Side-chain swaps in a nanobody designed against a halobacterial glyoxylate reductase

The target was glyoxylate reductase from Halobacteria, possibly a single domain of it: MRVLVTDPIADAGIERLRAAGHEVVTAYDAAGTALLDAVADADGLIVRSGTDVTEELFAAAPDLQIVGRAGIGVDNIDIDAATDHGVIVANAPEGTSAQLPNTPLE

The starting nanobody, numbered sequentially along its chain, was: EVQLVESGGGLVQAGESLRLSCAASGSISNADLYGWYRQPPGKQREGVAAILGGGITFYAESVKGRFAISKANAKNTVYLQMNSLRPEDTAVYYCKVKEGKDIYWGQGTQVTVSS

This is the structural model for those sequences.
């Protein structure tokens, strides 16, 4: 899968995705049109609190399957829009994708 | 041609457990994602859990800590272990497999949780 990461996350999480054969693209500080362009080909999106995930984003990302939110939850993701577009909104593992709460890495 | 068949649904009491299975008939050599979705009565289908290639798992907040997704590669089967079931978990559960650009859906299995 092609996974876009728009907020800084732990290197171990990125490395785990790449070791599993996923393409990880980082676009820190992407906003507005740049964000919409970056997400257009993404199958997965990993964010923290720095990226708003909106109806506009979902409409621009027809192949998007999952949005993973790293860290303590905030309401930066439009859950109703995600449901309308068939996208799973989930917590990414702690240390992002590298660890879930009370779950070891891997 | 790939076909997905869900099984393991049924009627249970709140607090009980069920394990759903999704068996793939046909060749899936390198799936990117296995997912479970559910459609509650009168609502849109919503995402429940996913497991990516490499064993990385994701869960919707409403099921985190209660549900566990896993796969048995040798059996070409993905599972959803559902513990501490609530009436709100009542839905038709569907599995999905994504392999490259190809997306396959199962026919669904009914899960009903009574109080």
């Amino acid at each position: 899968m092609r996974v876009l990461v728009t907020d800084p996350i732990a290197d171990a999480g990125i490395e785990r995705l790449r070791a599993a054969g996923h393409e990880v693209v980082t676009a820190y500080d992407a906003a507005g049109t740049a964000l919409l362009d970056a997400v257009a080909d993404a199958d997965g999106l990993i964010v923290r609190s720095g990226t708003d995930v909106t109806e506009e984003l979902f409409a621009a990302a027809p192949d998007l399957q999952i949005v993973g939110r790293a860290g303590i939850g905030v309401d930066n993701i439009d859950i109703d829009a995600a449901t309308d577009h068939g996208v799973i909104v989930a917590n990414a593992p702690e240390g992002t994708s590298a660890q879930l709460p009370n779950t070891p890495l891997e | 041609e790939v076909q997905l068949v869900e099984s393991g649904g049924g009627l249970v009491q709140a607090g009980e457990s069920l394990r759903l299975s999704c068996a793939a008939s046909g060749s899936i050599s390198n799936a990117d994602l296995y997912g479970w979705y559910r459609q509650p009565p009168g609502k849109q289908r919503e995402g429940v859990a996913a497991i990516l290639g490499g064993g990385i798992t994701f869960y919707a907040e409403s099921v985190k800590g209660r549900f566990a997704i896993s796969k048995a590669n040798a059996k070409n089967t993905v599972y959803l272990q559902m513990n501490s079931l609530r009436p709100e978990d009542t839905a038709v559960y569907y599995c999905k497999v994504k392999e490259g650009k190809d997306i396959y859906w199962g026919q669904g299995t009914q899960v009903t949780v009574s109080s």

All structures and effects on binding described here came from computation rather than experiment.

1. Swapping the nanobody's Leu33Ile and Gly54Glu together had a large negative predicted effect, and the starting design was retained. Leu33 in CDR1 had rested against target Met1, Gln65 and Ile66, while Gly54 in CDR2 had grazed target Ala20. The variant could not be placed reliably; altered branching or an added acidic side chain could have been responsible.

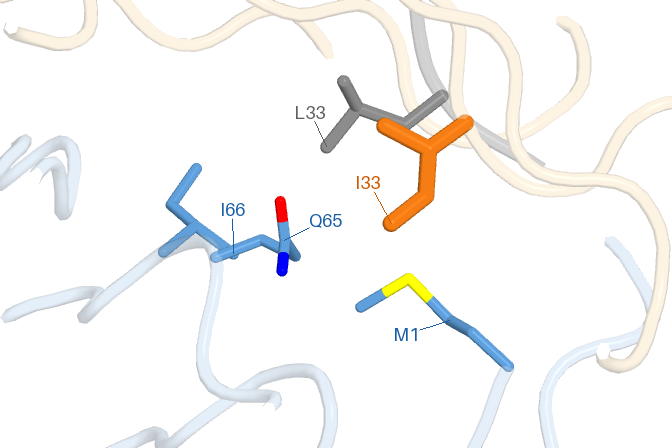
Leu33Ile near target Met1, Gln65 and Ile66, with the old side chain in gray, the new one in orange and target residues in blue. In every panel, a dashed line is a polar contact in that particular model; the discussion ignores those that don't recur across predictions.

2. Asn30Ser with Ile56Met left the design about as likely to bind, by the model, and was not kept. Neither residue at CDR1 position 30 touched the target consistently. In CDR2, Met56 preserved isoleucine's contacts with target Arg16 and Leu17 and also reached Pro93, without evident benefit.

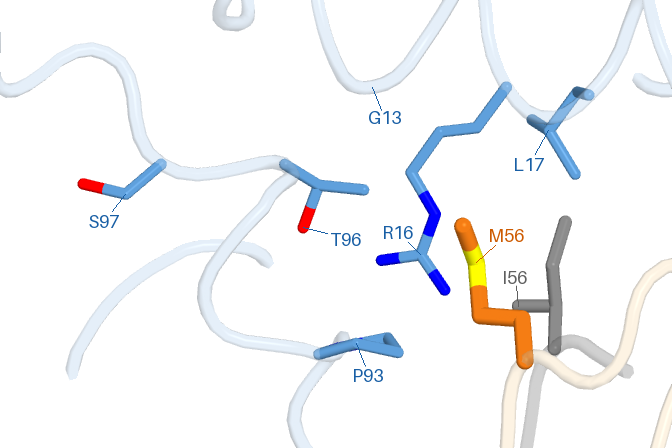
Ile56Met with target Arg16, Leu17 and Pro93.

3. Gly54Tyr alone made the nanobody far less likely to bind, by the model, and was discarded. No dependable binding geometry remained. The glycine's faint contact with target Ala20 suggested either little room for a ring or a loop that relied on glycine's backbone freedom.

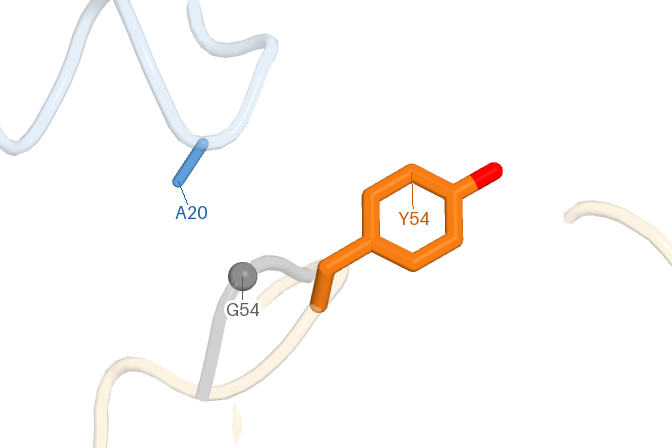
Gly54Tyr beside target Ala20.

4. For Leu52Trp with Gly55Val, the predicted effect was strongly negative, and both were dropped. In CDR2, Leu52 had lain against target Met1 and His22, whereas Gly55 had no regular partner. The variant's position was uncertain, perhaps because tryptophan crowded the interface or valine strained the loop.

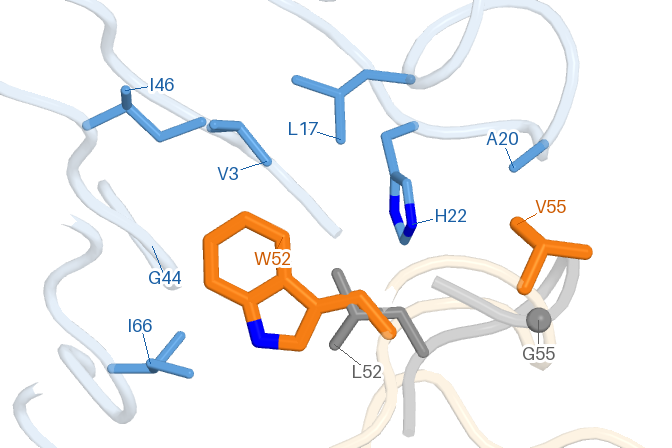
Leu52Trp and Gly55Val near target Leu17, Ala20, His22 and Ile66.

5. Ala50Tyr was much less likely to bind, by the model, and was rejected. The alanine, in CDR2, had only brushed target Ile66 and Ile88. Tyrosine yielded no credible complex, suggesting that this hydrophobic spot lacked space for a large ring.

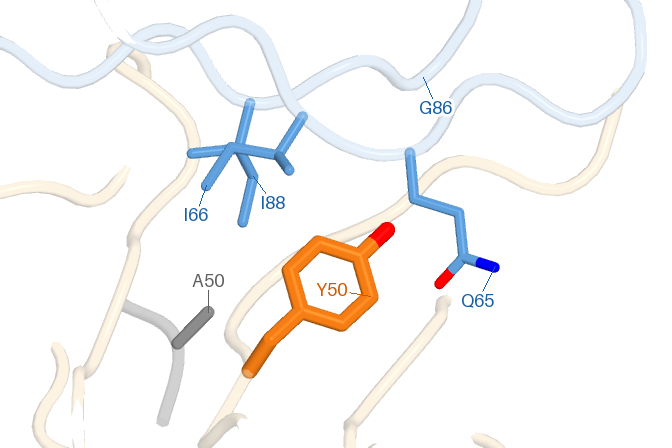
Ala50Tyr with target Ile66 and Ile88.

6. Leu52Ile with Gly55Pro had a negative predicted effect, so the starting design stood. The complex was too uncertain to show whether isoleucine retained leucine's contacts with target Met1 and His22. Proline might also have constrained CDR2, but neither swap was tested alone.

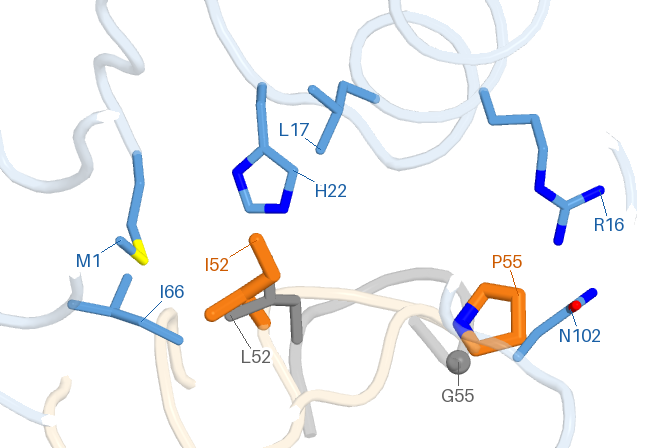
Leu52Ile and Gly55Pro near target Met1, Arg16, Leu17 and His22.

7. The predicted effect of Gly53Gln with Ile56Val was roughly neutral, and neither was adopted. CDR2 position 53 kept its hydrogen bond to target His22, which used the nanobody's backbone and needed no particular side chain. Val56 still met target Arg16 and Leu17, and the nanobody's Lys98 gained close contact with target Asp43.

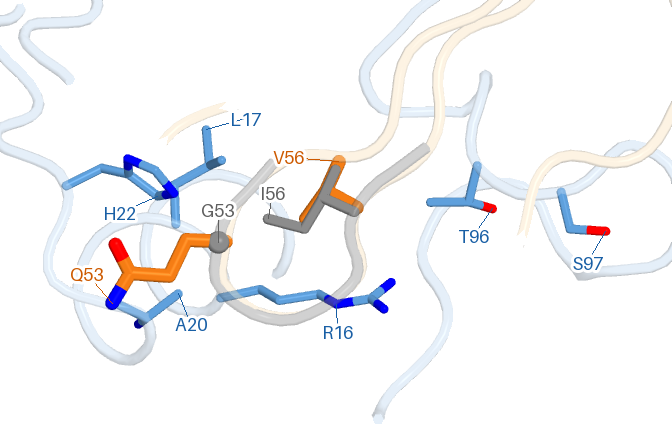
Gly53Gln and Ile56Val with target Arg16, Leu17, Ala20 and His22.

8. Combining Ala50Phe and Ile56Trp made binding far less likely, by the model, and the pair was set aside. Large rings replaced side chains that had faced target Ile66 and Ile88, and Arg16 and Leu17, respectively, and no trustworthy arrangement emerged. Crowding at position 50 would fit the earlier tyrosine result, although tryptophan could have contributed.

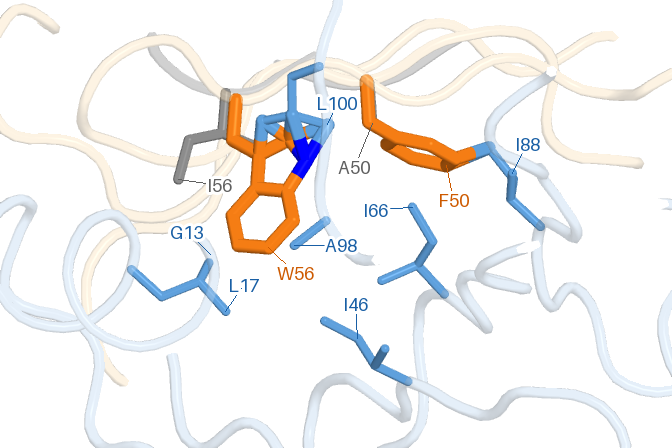
Ala50Phe and Ile56Trp near target Leu17, Ile66 and Ile88.

9. Leu52His with Gly54Pro also had a large negative predicted effect and was not retained. A polar ring replaced the leucine beside target Met1 and His22, and a rigid residue replaced the glycine near Ala20. The variant had no well-defined placement, and either change might explain that.

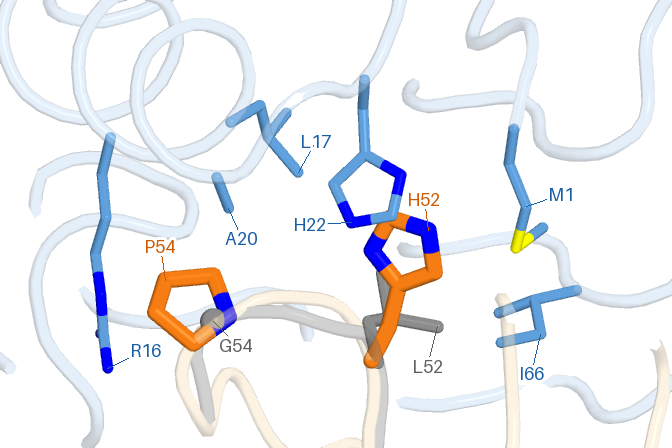
Leu52His and Gly54Pro laid onto the earlier design's pose, near target Met1, Ala20 and His22.

10. Phe58Met with Lys98Phe was far more likely to bind, by the model, and became the best design so far. In CDR2, Met58 kept the ring's contacts with target Ile66, Ala90 and Pro93 and added Ala92, perhaps because a flexible chain fitted this nonpolar patch better. In CDR3, Phe98 gave up lysine's salt bridge to target Asp43 but lay against both Asp43 and Gln65. The nanobody's Lys101 now formed a salt bridge with that aspartate, its Tyr59 made a backbone-to-backbone hydrogen bond with target Asn91, and its Lys64 also met Asn91. The gain could not be assigned to either swap alone.

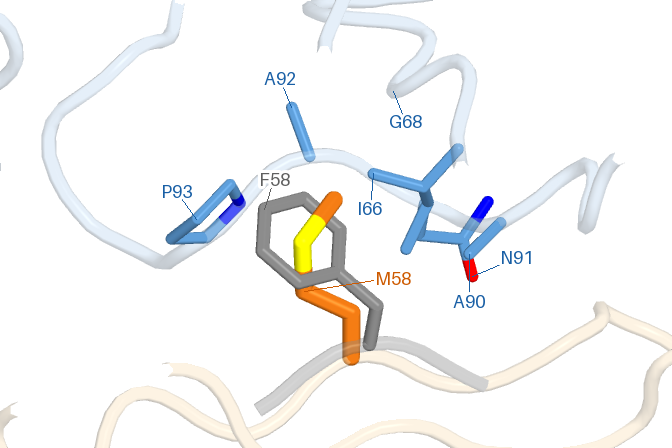
Phe58Met with target Ile66, Ala90, Ala92 and Pro93.

11. Made on this new background, Lys96Val had a strongly negative predicted effect and was discarded. The CDR3 lysine had hydrogen-bonded to target Gln65, which a short nonpolar side chain cannot do. The complex became unreliable, suggesting that lysine's reach and polar tip mattered.

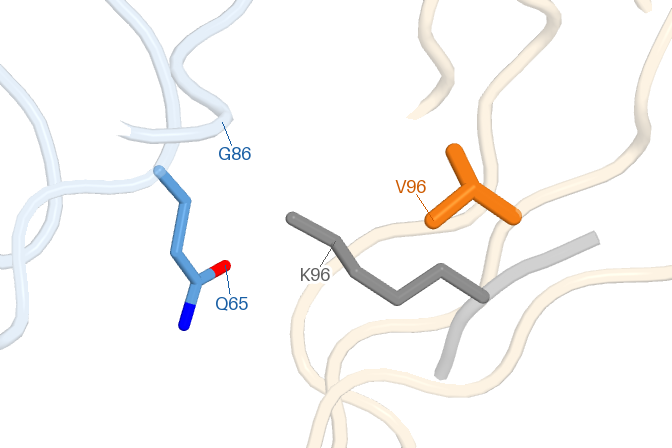
Lys96Val with target Gln65 and Gly86.

12. Asp32Thr with Lys101Gln was much less likely to bind, by the model, and was dropped. CDR1 position 32 still touched target Met1, but neutral Gln101 lost lysine's salt bridges to target Asp43 and Asp63 and only skimmed the latter. In the nanobody, Gly53 lost its bond to target His22, and Lys64 its close contact with target Asn91. New backbone hydrogen bonds from Leu52 to target His22 and Gly55 to target Arg16, and contact between Leu52 and target Met1, did not compensate. The lost charge was a plausible cause, though not an isolated one.

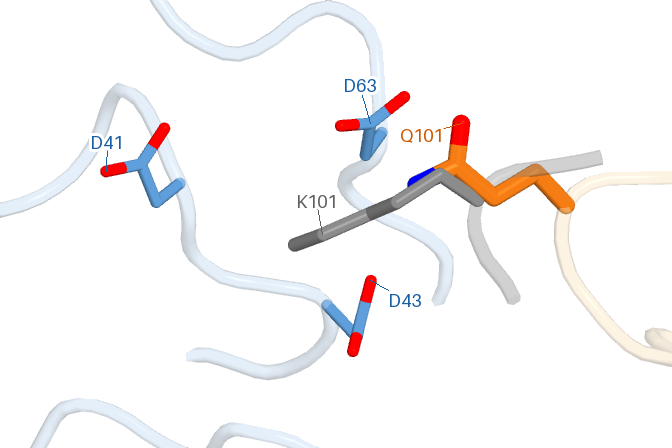
Lys101Gln with target Asp41, Asp43 and Asp63.

13. The predicted effect of Leu33Ile with Gly53Pro was large and negative, and neither was carried forward. Leu33 had been touching target Met1 and Ile66, and Gly53 bonding to His22, but the variant could not be positioned with confidence. Proline restricts the backbone and lacks an amide hydrogen, so it might have disrupted that bond; Leu33Ile, shared with the first variant, was also suspect.

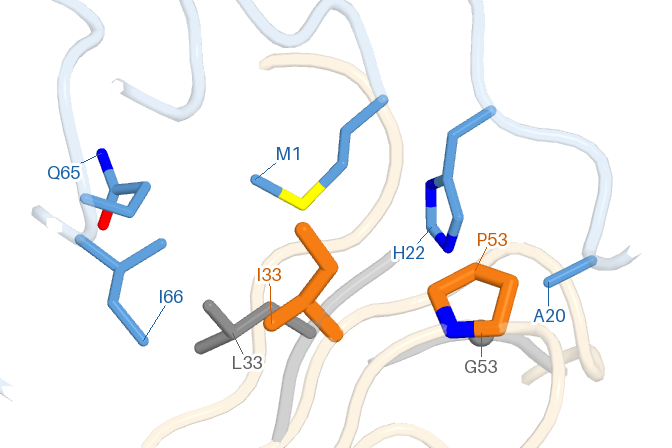
Leu33Ile and Gly53Pro laid onto the earlier design's pose, near target Met1, His22 and Ile66.

14. Gly54Ser made the design less likely to bind, by the model, so glycine stayed. Serine sat more firmly against target Ala20 and hydrogen-bonded to His22, but the nanobody's Gly53 lost its own bond to that histidine. Since every replacement at position 54 had accompanied a decline, the loop probably needed glycine's smallness or flexibility.

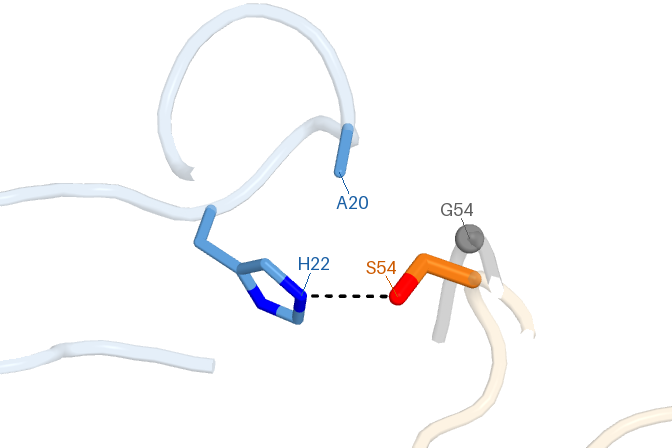
Gly54Ser with target Ala20 and His22.

15. With Met58Thr, binding became far less likely, by the model, and methionine was retained. Threonine still touched target Ile66 and Ala90 but no longer reached Ala92 or Pro93. It was probably too short and polar for a patch that both phenylalanine and methionine had spanned.

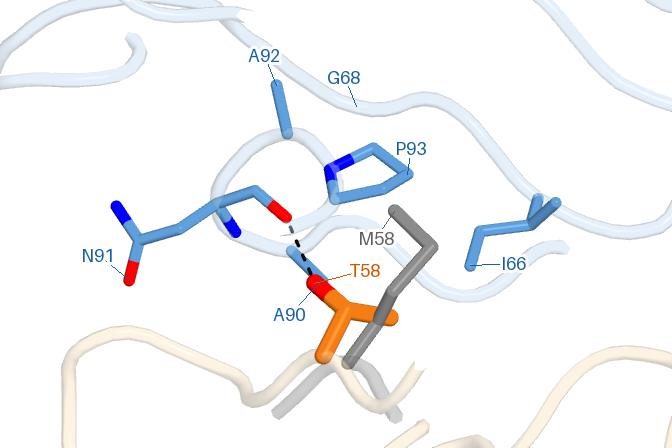
Met58Thr with target Ile66, Ala90, Ala92 and Pro93.

16. Asp32Thr with Phe98Leu had a negative predicted effect and was not kept. Thr32 again stayed against target Met1, while Leu98 held target Gln65 but lost Asp43. The nanobody's framework Tyr37 also lost contact with target Gly86. Leucine may have covered less surface than the ring, although Asp32Thr had now appeared in two poorer variants.

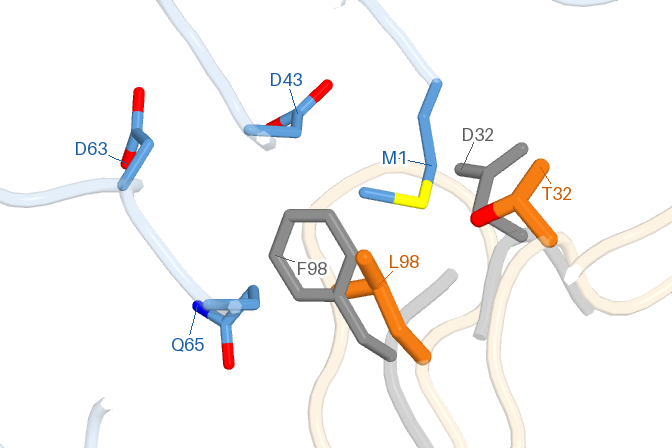
Asp32Thr and Phe98Leu with target Met1, Asp43 and Gln65.

17. Ile56Thr with Phe98Asp was far less likely to bind, by the model, and was rejected. No convincing complex was found. Threonine brought a hydroxyl to where isoleucine had met target Arg16, Leu17, Ala20 and Pro93, and aspartate put a negative charge near target Asp43. Weaker hydrophobic contact and charge repulsion were both plausible.

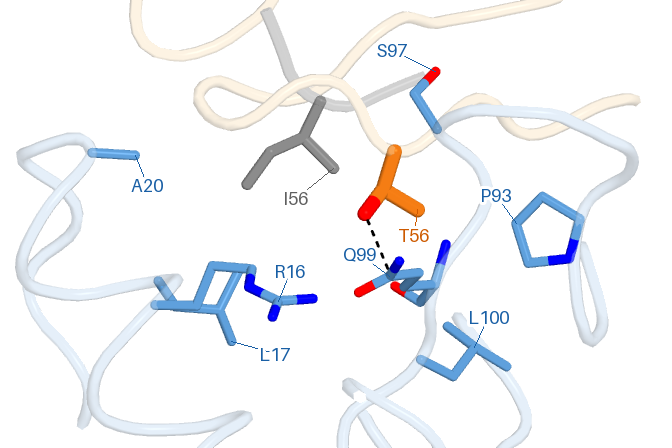
Ile56Thr near target Arg16, Leu17, Ala20 and Pro93.

18. Gly53Lys had a positive predicted effect and replaced the best design so far. The backbone hydrogen bond to target His22 persisted, and the nanobody's neighbouring Leu52 gained contact with target Met1. The lysine made no new contact itself, so the contacts explained the improvement only in part.

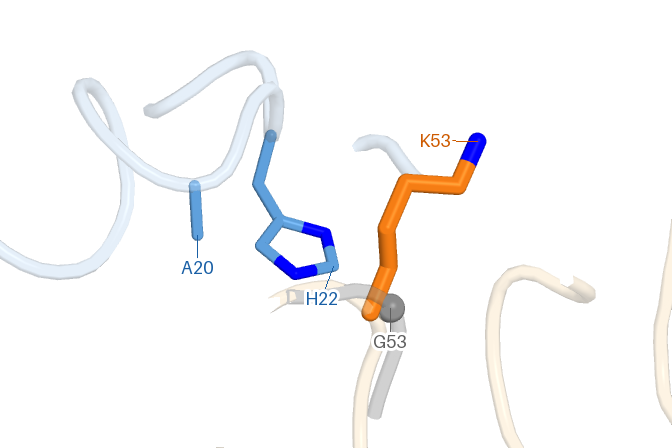
Gly53Lys with target Ala20 and His22.

The best design overall carried Gly53Lys, Phe58Met and Lys98Phe. It had a confidently modelled interface and was far more likely to bind than the start, by the model: EVQLVESGGGLVQAGESLRLSCAASGSISNADLYGWYRQPPGKQREGVAAILKGGITMYAESVKGRFAISKANAKNTVYLQMNSLRPEDTAVYYCKVFEGKDIYWGQGTQVTVSS

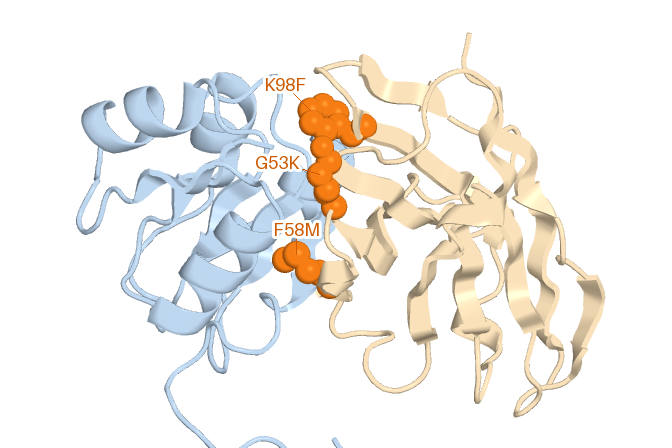
The final complex, with the target in pale blue, the nanobody in pale orange and the side chains that differ from the start as orange spheres.

The predictions favored nonpolar nanobody side chains over the target's hydrophobic surface: leucines at 33 and 52 around Met1, a moderately sized aliphatic residue at 56 against Arg16 and Leu17, and methionine at 58 across Ile66, Ala90, Ala92 and Pro93. At the target's polar edge, they favored the nanobody's Lys96 bonding to Gln65, Phe98 covering Asp43 and Gln65, and Lys101 pairing with Asp43 and Asp63. Lysine was preferred at 53, where the backbone held target His22. The nanobody's Asp32 met target Met1, Tyr37 met target Gly86 and Ile88, Gln44 met target Thr83 and Asp84, and Tyr59, Glu61 and Lys64 bonded to target Asn91.

The clearest things to avoid, by the model, were a large ring at nanobody position 50, replacing Gly54, a short polar residue at 58 and losing Lys96. Paired swaps argued less firmly against changing Asp32, Leu33, Leu52 or Gly55, and against proline in CDR2, an acid at 98 or a neutral residue at 101.